Side-chain swaps in a nanobody against a Kaistia ABC transporter ATP-binding protein

The target is an ABC transporter ATP-binding protein from Kaistia, or possibly one domain of it: MGATASADRDSLPEVTSETGGRLSVVTRPSAEGFNPLDLMAASLSSCIVLSVQIAARGEGWLDQIDRVNVRVIPEKADEAPSRVARFVTTVTIDGPLDAAKKAQLIEAAETICTVSNTLRAGAEIEAG

The starting binder is this nanobody, numbered sequentially rather than by antibody convention: QVQLVESGGGLVQPGGSLRLSCAASGSISGFFSTGWYRQAPGEQRESVASMGMLGTTYYADSVKGRFTISRDNAKNTVALQMNSLKPEDTAVYYCHALYLSPFGEKNYWGQGTQVTVSS

Modelled complex:
């Protein structure tokens, strides 16, 4: 588990994971592709999807779900240092599962999602 | 991490009742499942009853209608009310909890409590 990013002097970063994943990074918010804040949003949104699926499987409700949709928009802080102040999440569940159970799954996912838990608690960054 | 401690086992006559309790050393409200397994001598450990994170219950066919699982998240306890006990219910009963996240899973087991149904 882990990732390495590298770039030649004139190139944008290429990222590889310890398990063989690859992606390219862009710098501009309007450029097609993933910038570093998009990668934070991708991490959070995908983790929430998986967490909803875990909760649903534990209750035996997974067959009543057609799709889990998660949108995450990072909002930058107004003051220095440059950081994300808030992630705005929108979670919707398509399928015949009744609305009250869908709401329960979304709430349960908040306690399951490792990325969400990490962002809320804050993690140390230690130079090696 | 989380330690599970069972209580309430003992010797009981056929048709009798027992209530098992499992105390957790920490919060179990976020666990994928909590419940009870049992193992008779020479047998494989089998699931008896479990409860999902949101309260959905599951029972082995052999105990349906006789056993009731309950959970108190505020007290971090899981209980198994066992009614109409039969000699085939004789086993060591284990509290079990499963924590499941996108990063993996962790199983927690108690030490077990003996239930003996005999005249």

All structures and effects on binding here are a prediction model's presumably reasonable guesses, and none is measured.

Round 1 tries L54T+T56H+P102Y. In the binder's CDR2 loop, Leu54 and Thr56 hydrogen-bond to target Glu59, and Leu54 also packs against target Trp61 and Gln104. In CDR3, Pro102 rests on target Cys47, Leu50 and Ile54. In this variant, the binder's predicted hold on the target is far weaker. No reliable bound arrangement emerges, and no single swap can be blamed. The starting design remains the reference, the best design so far, on which each round builds.

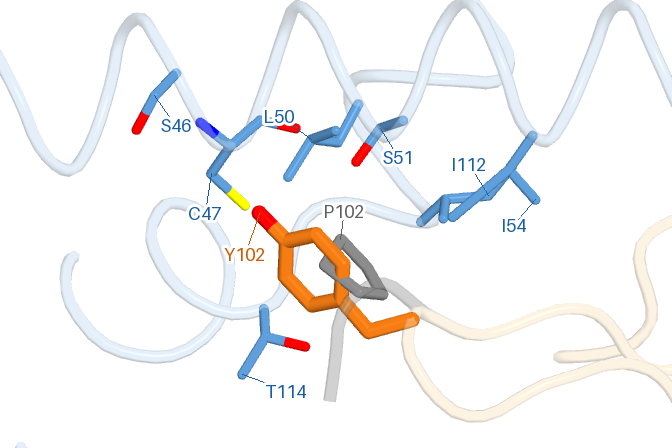
P102Y is shown by target Cys47, Leu50 and Ile54, with the old side chain gray, the new one orange and target residues blue. In every panel, a dashed line is a polar contact in that particular model; the description keeps to bonds found in a majority of the models.

Round 2 makes P102K alone, replacing the proline that lies on those three helical target residues. The variant is predicted to bind much worse, and the model cannot place it with confidence. A compact, nonpolar ring probably suits this hydrophobic patch better than a long, charged lysine, and proline may also hold CDR3 in shape.

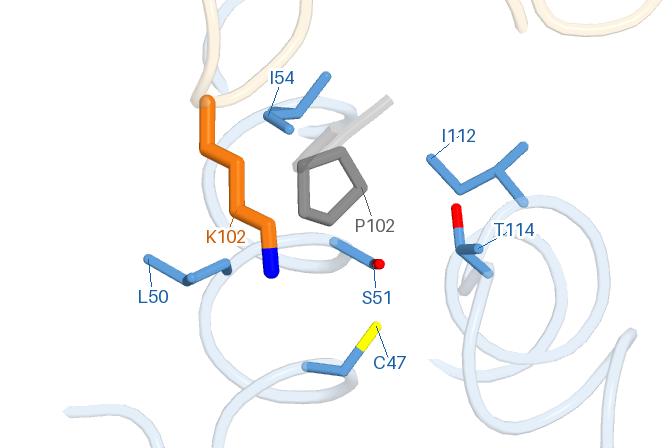
P102K is shown with target Cys47, Leu50, Ser51 and Ile54.

Round 3 puts L54I+G55T+Y58I into CDR2. Binder Leu54 lies against target Glu59, Trp61 and Gln104, Gly55 grazes Glu59, and Tyr58 hydrogen-bonds to the target backbone at Gly58, Glu59 and Gly60. With these swaps applied, predicted binding is reduced. The new isoleucine additionally reaches target Leu105 and Ala108, and Thr55 makes a backbone hydrogen bond to Glu59, but Ile58 finds no lasting partner. Its side chain cannot hydrogen-bond, a loss that may outweigh the gains.

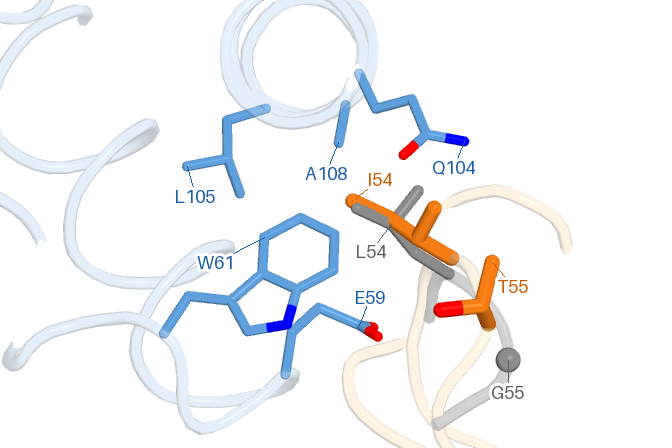
L54I and G55T appear beside target Glu59, Trp61, Gln104, Leu105 and Ala108.

Round 4 tests L54A, shortening the binder leucine that sits against target Glu59, Trp61 and Gln104. What L54A produces in the model is much weaker binding, with no dependable complex. Alanine can make the same backbone hydrogen bonds as leucine, so the likely loss is the nonpolar bulk that fills the space beside Trp61.

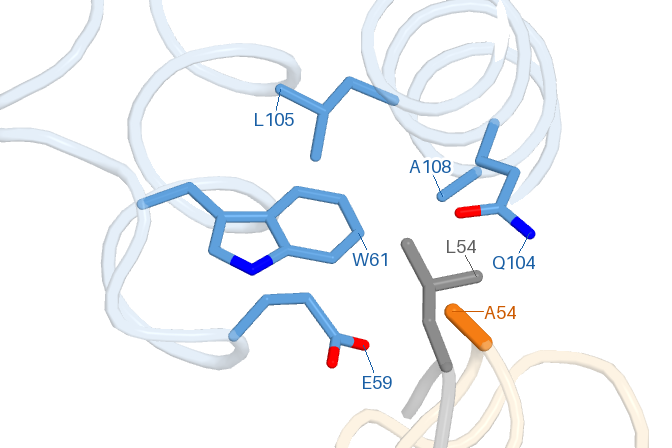
L54A is drawn with target Glu59, Trp61 and Gln104.

Round 5, L54N+F103I, changes that same leucine along with CDR3 Phe103, which touches target Met1 and Thr114. Given this pair, computed binding drops sharply, and the binder's placement is uncertain. The swaps are not separated, but a short, polar asparagine plausibly fails to supply leucine's packing, much as alanine does.

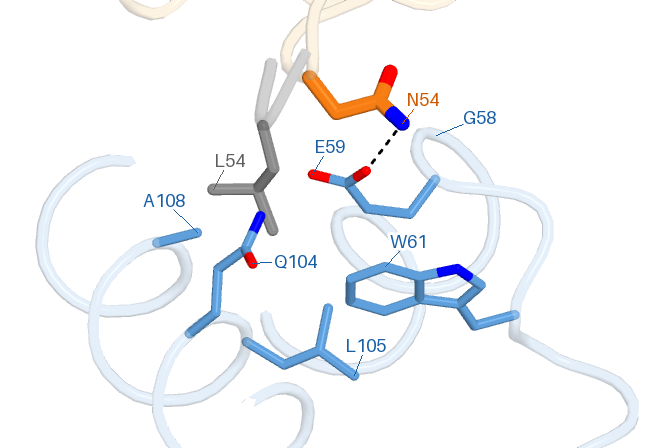
L54N is shown near target Glu59, Trp61 and Gln104.

Round 6 tries S101T+F103V in CDR3. Binder Ser101 only brushes target Ile54, Ile112 and Thr114, while Phe103 leans on Met1 and Thr114. In this variant, the binder's modelled hold is stronger, and it becomes the reference. Thr101 makes the same glancing contacts, and Val103 keeps only Thr114, so the contacts do not explain the gain. Both new residues branch near the backbone, which might steady the loop.

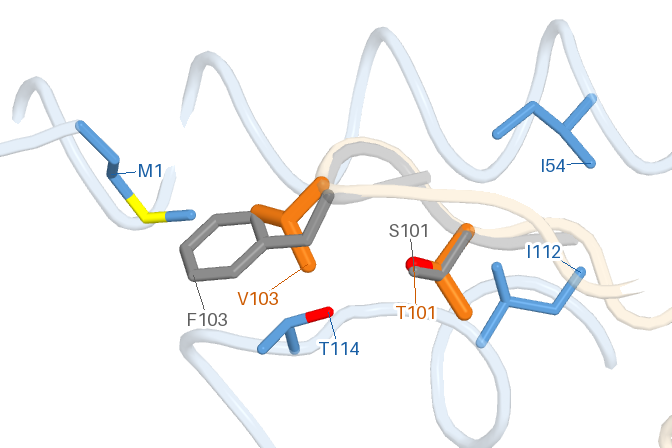
S101T and F103V appear with target Met1, Ile54, Ile112 and Thr114.

Round 7 makes M53N+T101L. In CDR2, Met53 forms a backbone hydrogen bond to target Glu59 and packs against Ala108 and Ile112, while binder Thr101 skims target Ile54, Ile112 and Thr114. The variant is expected to bind far worse, and no trustworthy complex is found. Asparagine may cover methionine's nonpolar patch poorly, and leucine may be too large at position 101.

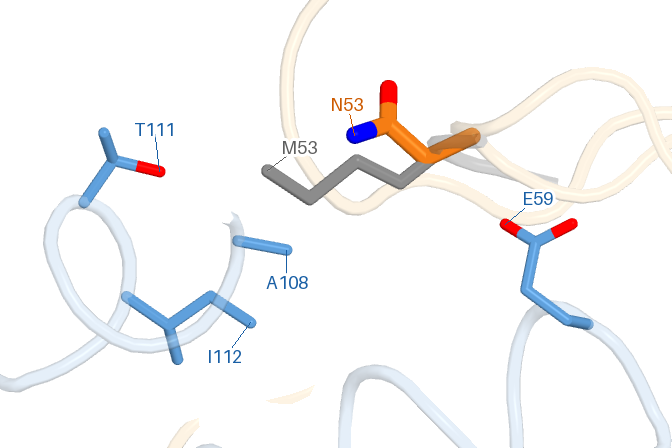
M53N is shown with target Glu59, Ala108, Thr111 and Ile112.

Round 8 combines G52Y+M53I+P102M. Binder Gly52 lightly touches target Gly58 and Glu59, Met53 covers Ala108 and Ile112, and Pro102 meets target Cys47, Leu50 and Ile54. With all three applied, predicted binding is reduced. Tyr52 now rests on target Gly58 and Ile53 trades Ala108 for target Ala55, while Met102 misses target Ile54. Elsewhere, binder Leu54 gains Leu105, but Tyr58 loses its bonds to the target backbone and Val103 leaves Thr114. Such scattered changes suggest that the added bulk shifts how the binder sits.

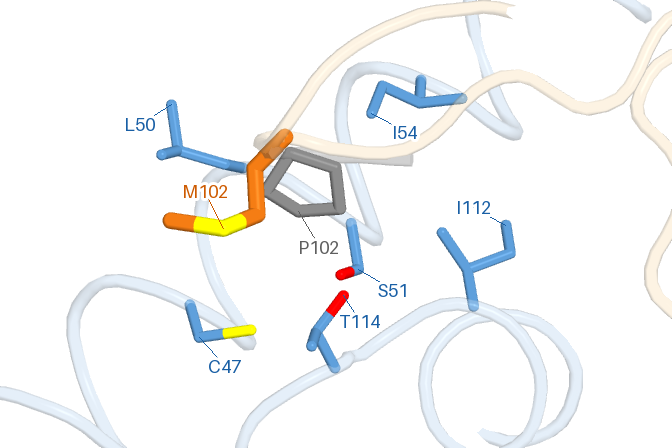
P102M is drawn beside target Cys47, Leu50 and Ile54.

Round 9, M53F+T101I, returns to the methionine on target Ala108 and Ile112 and the threonine that skims the surface nearby. What this pair produces is far weaker predicted binding, with no well-defined complex. Both new side chains are hydrophobic, so that property alone seems insufficient. A rigid ring at 53 or a larger branch at 101 may not fit.

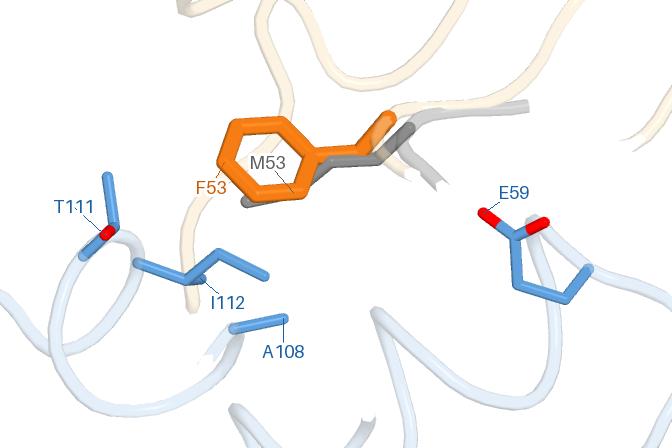
M53F appears with target Glu59, Ala108, Thr111 and Ile112.

Round 10 tests Y58N+L100G. In the current reference, Tyr58 hydrogen-bonds to the backbone of target Glu59 and Gly60, and CDR3 Leu100 lies on target Ile54. Given these swaps, computed binding drops. Asn58 keeps only the Glu59 bond, Gly100 hardly reaches the target, and Val103 loses Thr114. Binder Glu105 gains a salt bridge to target Arg57, and Thr56 meets target Trp61, but these apparently do not compensate. Glycine probably gives up useful packing and loosens the loop.

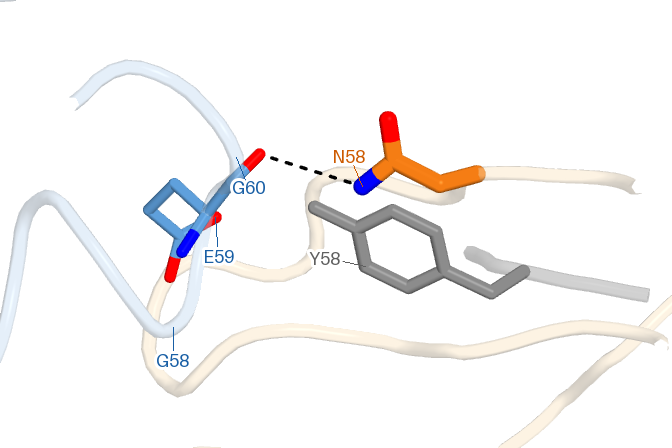
Y58N is shown by target Gly58, Glu59 and Gly60.

Round 11 makes F32Y+Y58R+L100V. CDR1 Phe32 packs against target Ile54, Arg57 and Gly58, while Tyr58 bonds to the target backbone and Leu100 touches target Ile54. In this variant, the predicted hold on the target is stronger, and all three swaps enter the reference. Tyr32 and Val100 keep their predecessors' partners, and Arg58 hydrogen-bonds to the backbone of target Gly58 and Glu59. Arginine is a good donor for backbone carbonyls near a helix end, but the contacts change too little to show which swap helps.

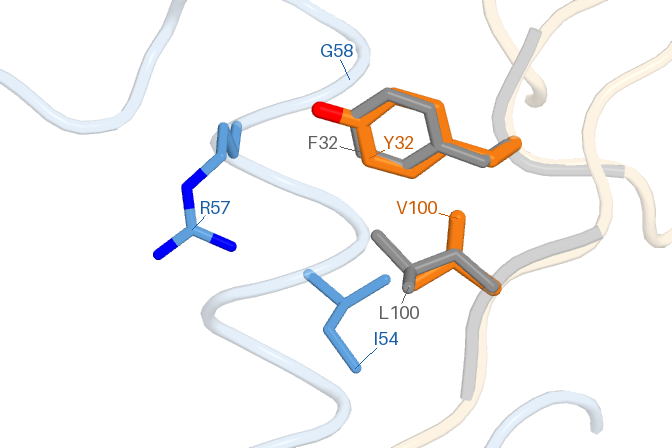
F32Y and L100V are drawn with target Ile54, Arg57 and Gly58.

Round 12 tries Y32F+V100E. Both outgoing residues touch target Ile54, and Tyr32 also covers Arg57 and Gly58. The variant binds worse, according to the prediction. Glu100 stays on target Ile54 and forms a salt bridge with Arg57, yet Phe32 has no stable contact. Since phenylalanine packs here in earlier designs, the glutamate may be disturbing their shared site, although the missing hydroxyl could also matter.

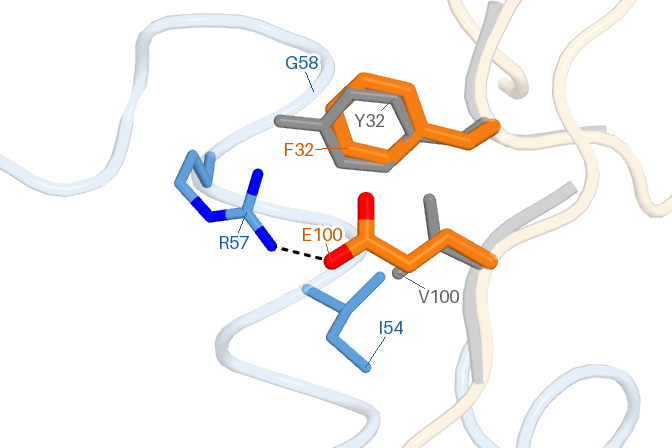
Y32F and V100E are shown beside target Ile54, Arg57 and Gly58.

Round 13 makes the single swap G52A, at the CDR2 glycine that just grazes target Gly58 and Glu59. With G52A applied, modelled binding is enhanced, and the variant becomes the reference. Ala52 packs against Glu59. Its methyl group probably fills a small gap and may stiffen the loop, without needing the room that tyrosine takes in round 8.

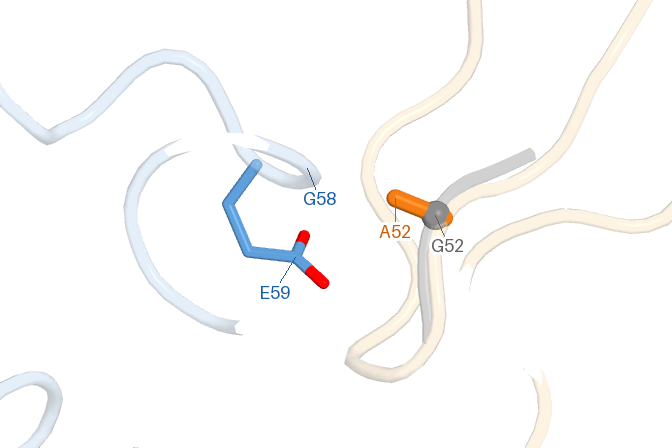
G52A appears next to target Gly58 and Glu59.

Round 14 combines M53N+T56M+P102M. Binder Met53 covers target Ala108 and Ile112, Thr56 bonds to Glu59 through both backbone and side chain, and Pro102 rests on target Cys47, Leu50 and Ile54. What these swaps produce is weaker predicted binding. Asn53 keeps only its backbone bond, and Met56 lacks the side-chain bond. Met102 touches target Leu50 and Thr114, while Val103 loses Thr114. Any of these losses could contribute. Because a defined complex survives here with Asn53, that swap may not be the whole explanation for round 7.

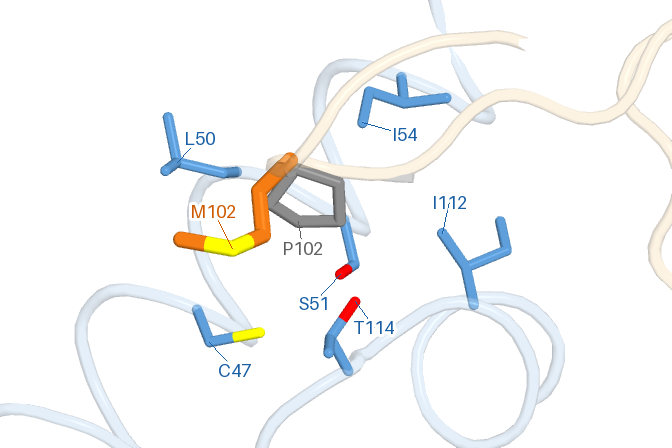
P102M is shown with target Cys47, Leu50, Ile54 and Thr114.

Round 15 tests L54Q, where the reference leucine packs against target Glu59, Trp61, Gln104 and Ala108. Given L54Q, expected binding drops. Gln54 retains the backbone bond and the packing with Glu59 and Gln104, but loses Trp61 and Ala108. Glutamine seems long enough to occupy part of the site, yet too polar for its hydrophobic side.

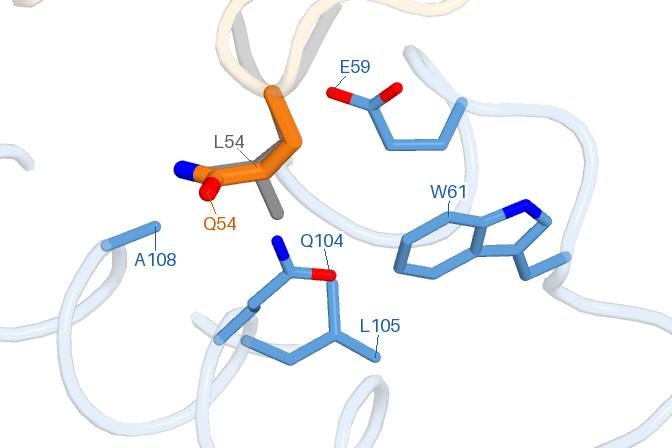
L54Q is drawn among target Glu59, Trp61, Gln104 and Ala108.

Round 16 makes T56N+R58T. Binder Thr56 both bonds to and packs against target Glu59, and Arg58, in this reference, bonds to the backbone of target Gly58. In this variant, the computed hold on the target is weaker. Asn56 preserves the hydrogen bonds but not the packing, and Thr58 makes no persistent contact, probably because it is too short to reach.

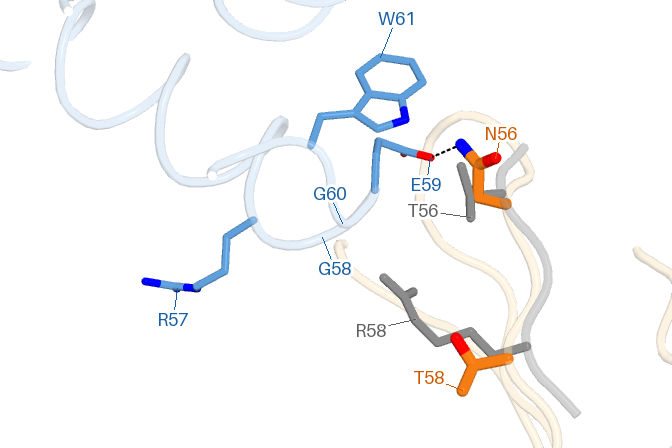
T56N and R58T appear with target Arg57, Gly58, Glu59, Gly60 and Trp61.

The best design overall is the reference from round 13, which carries F32Y+G52A+Y58R+L100V+S101T+F103V and is predicted to bind far better than the start: QVQLVESGGGLVQPGGSLRLSCAASGSISGFYSTGWYRQAPGEQRESVASMAMLGTTRYADSVKGRFTISRDNAKNTVALQMNSLKPEDTAVYYCHALYVTPVGEKNYWGQGTQVTVSS

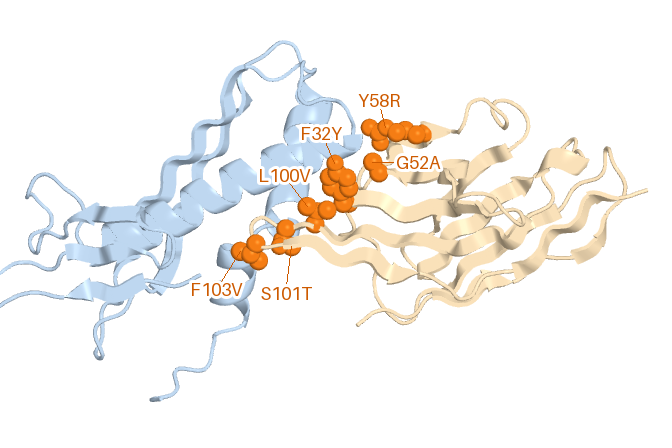
The whole final complex is shown with the target pale blue, the binder pale orange and the side chains that differ from the start as orange spheres.

The predictions favor a binder whose CDR2 surrounds target Glu59, with backbone hydrogen bonds from positions 53, 54 and 56, a threonine at 56 that both bonds and packs, and a small alanine at 52. They favor a leucine-sized hydrophobic side chain at 54 against target Trp61, flexible methionine at 53 on target Ala108 and Ile112, and a long hydrogen-bond donor such as arginine at 58 to reach the target backbone.

Around target Ile54, they favor binder Tyr32, which in the final model also bonds to the backbone of target Gly58, and a CDR3 of compact residues: Val100, Thr101 and Pro102, with Val103 on target Thr114. Only positions 52, 54 and 102 are tested singly, so the other preferences are less certain.

The predictions disfavor small or polar residues at 54, short side chains at 58 and replacement of Pro102, and less clearly, added bulk at 53 or 101. They also suggest preserving the existing close fit ahead of adding charge pairs, since both variants that gain a salt bridge to target Arg57 lose packing elsewhere and are predicted to bind less well.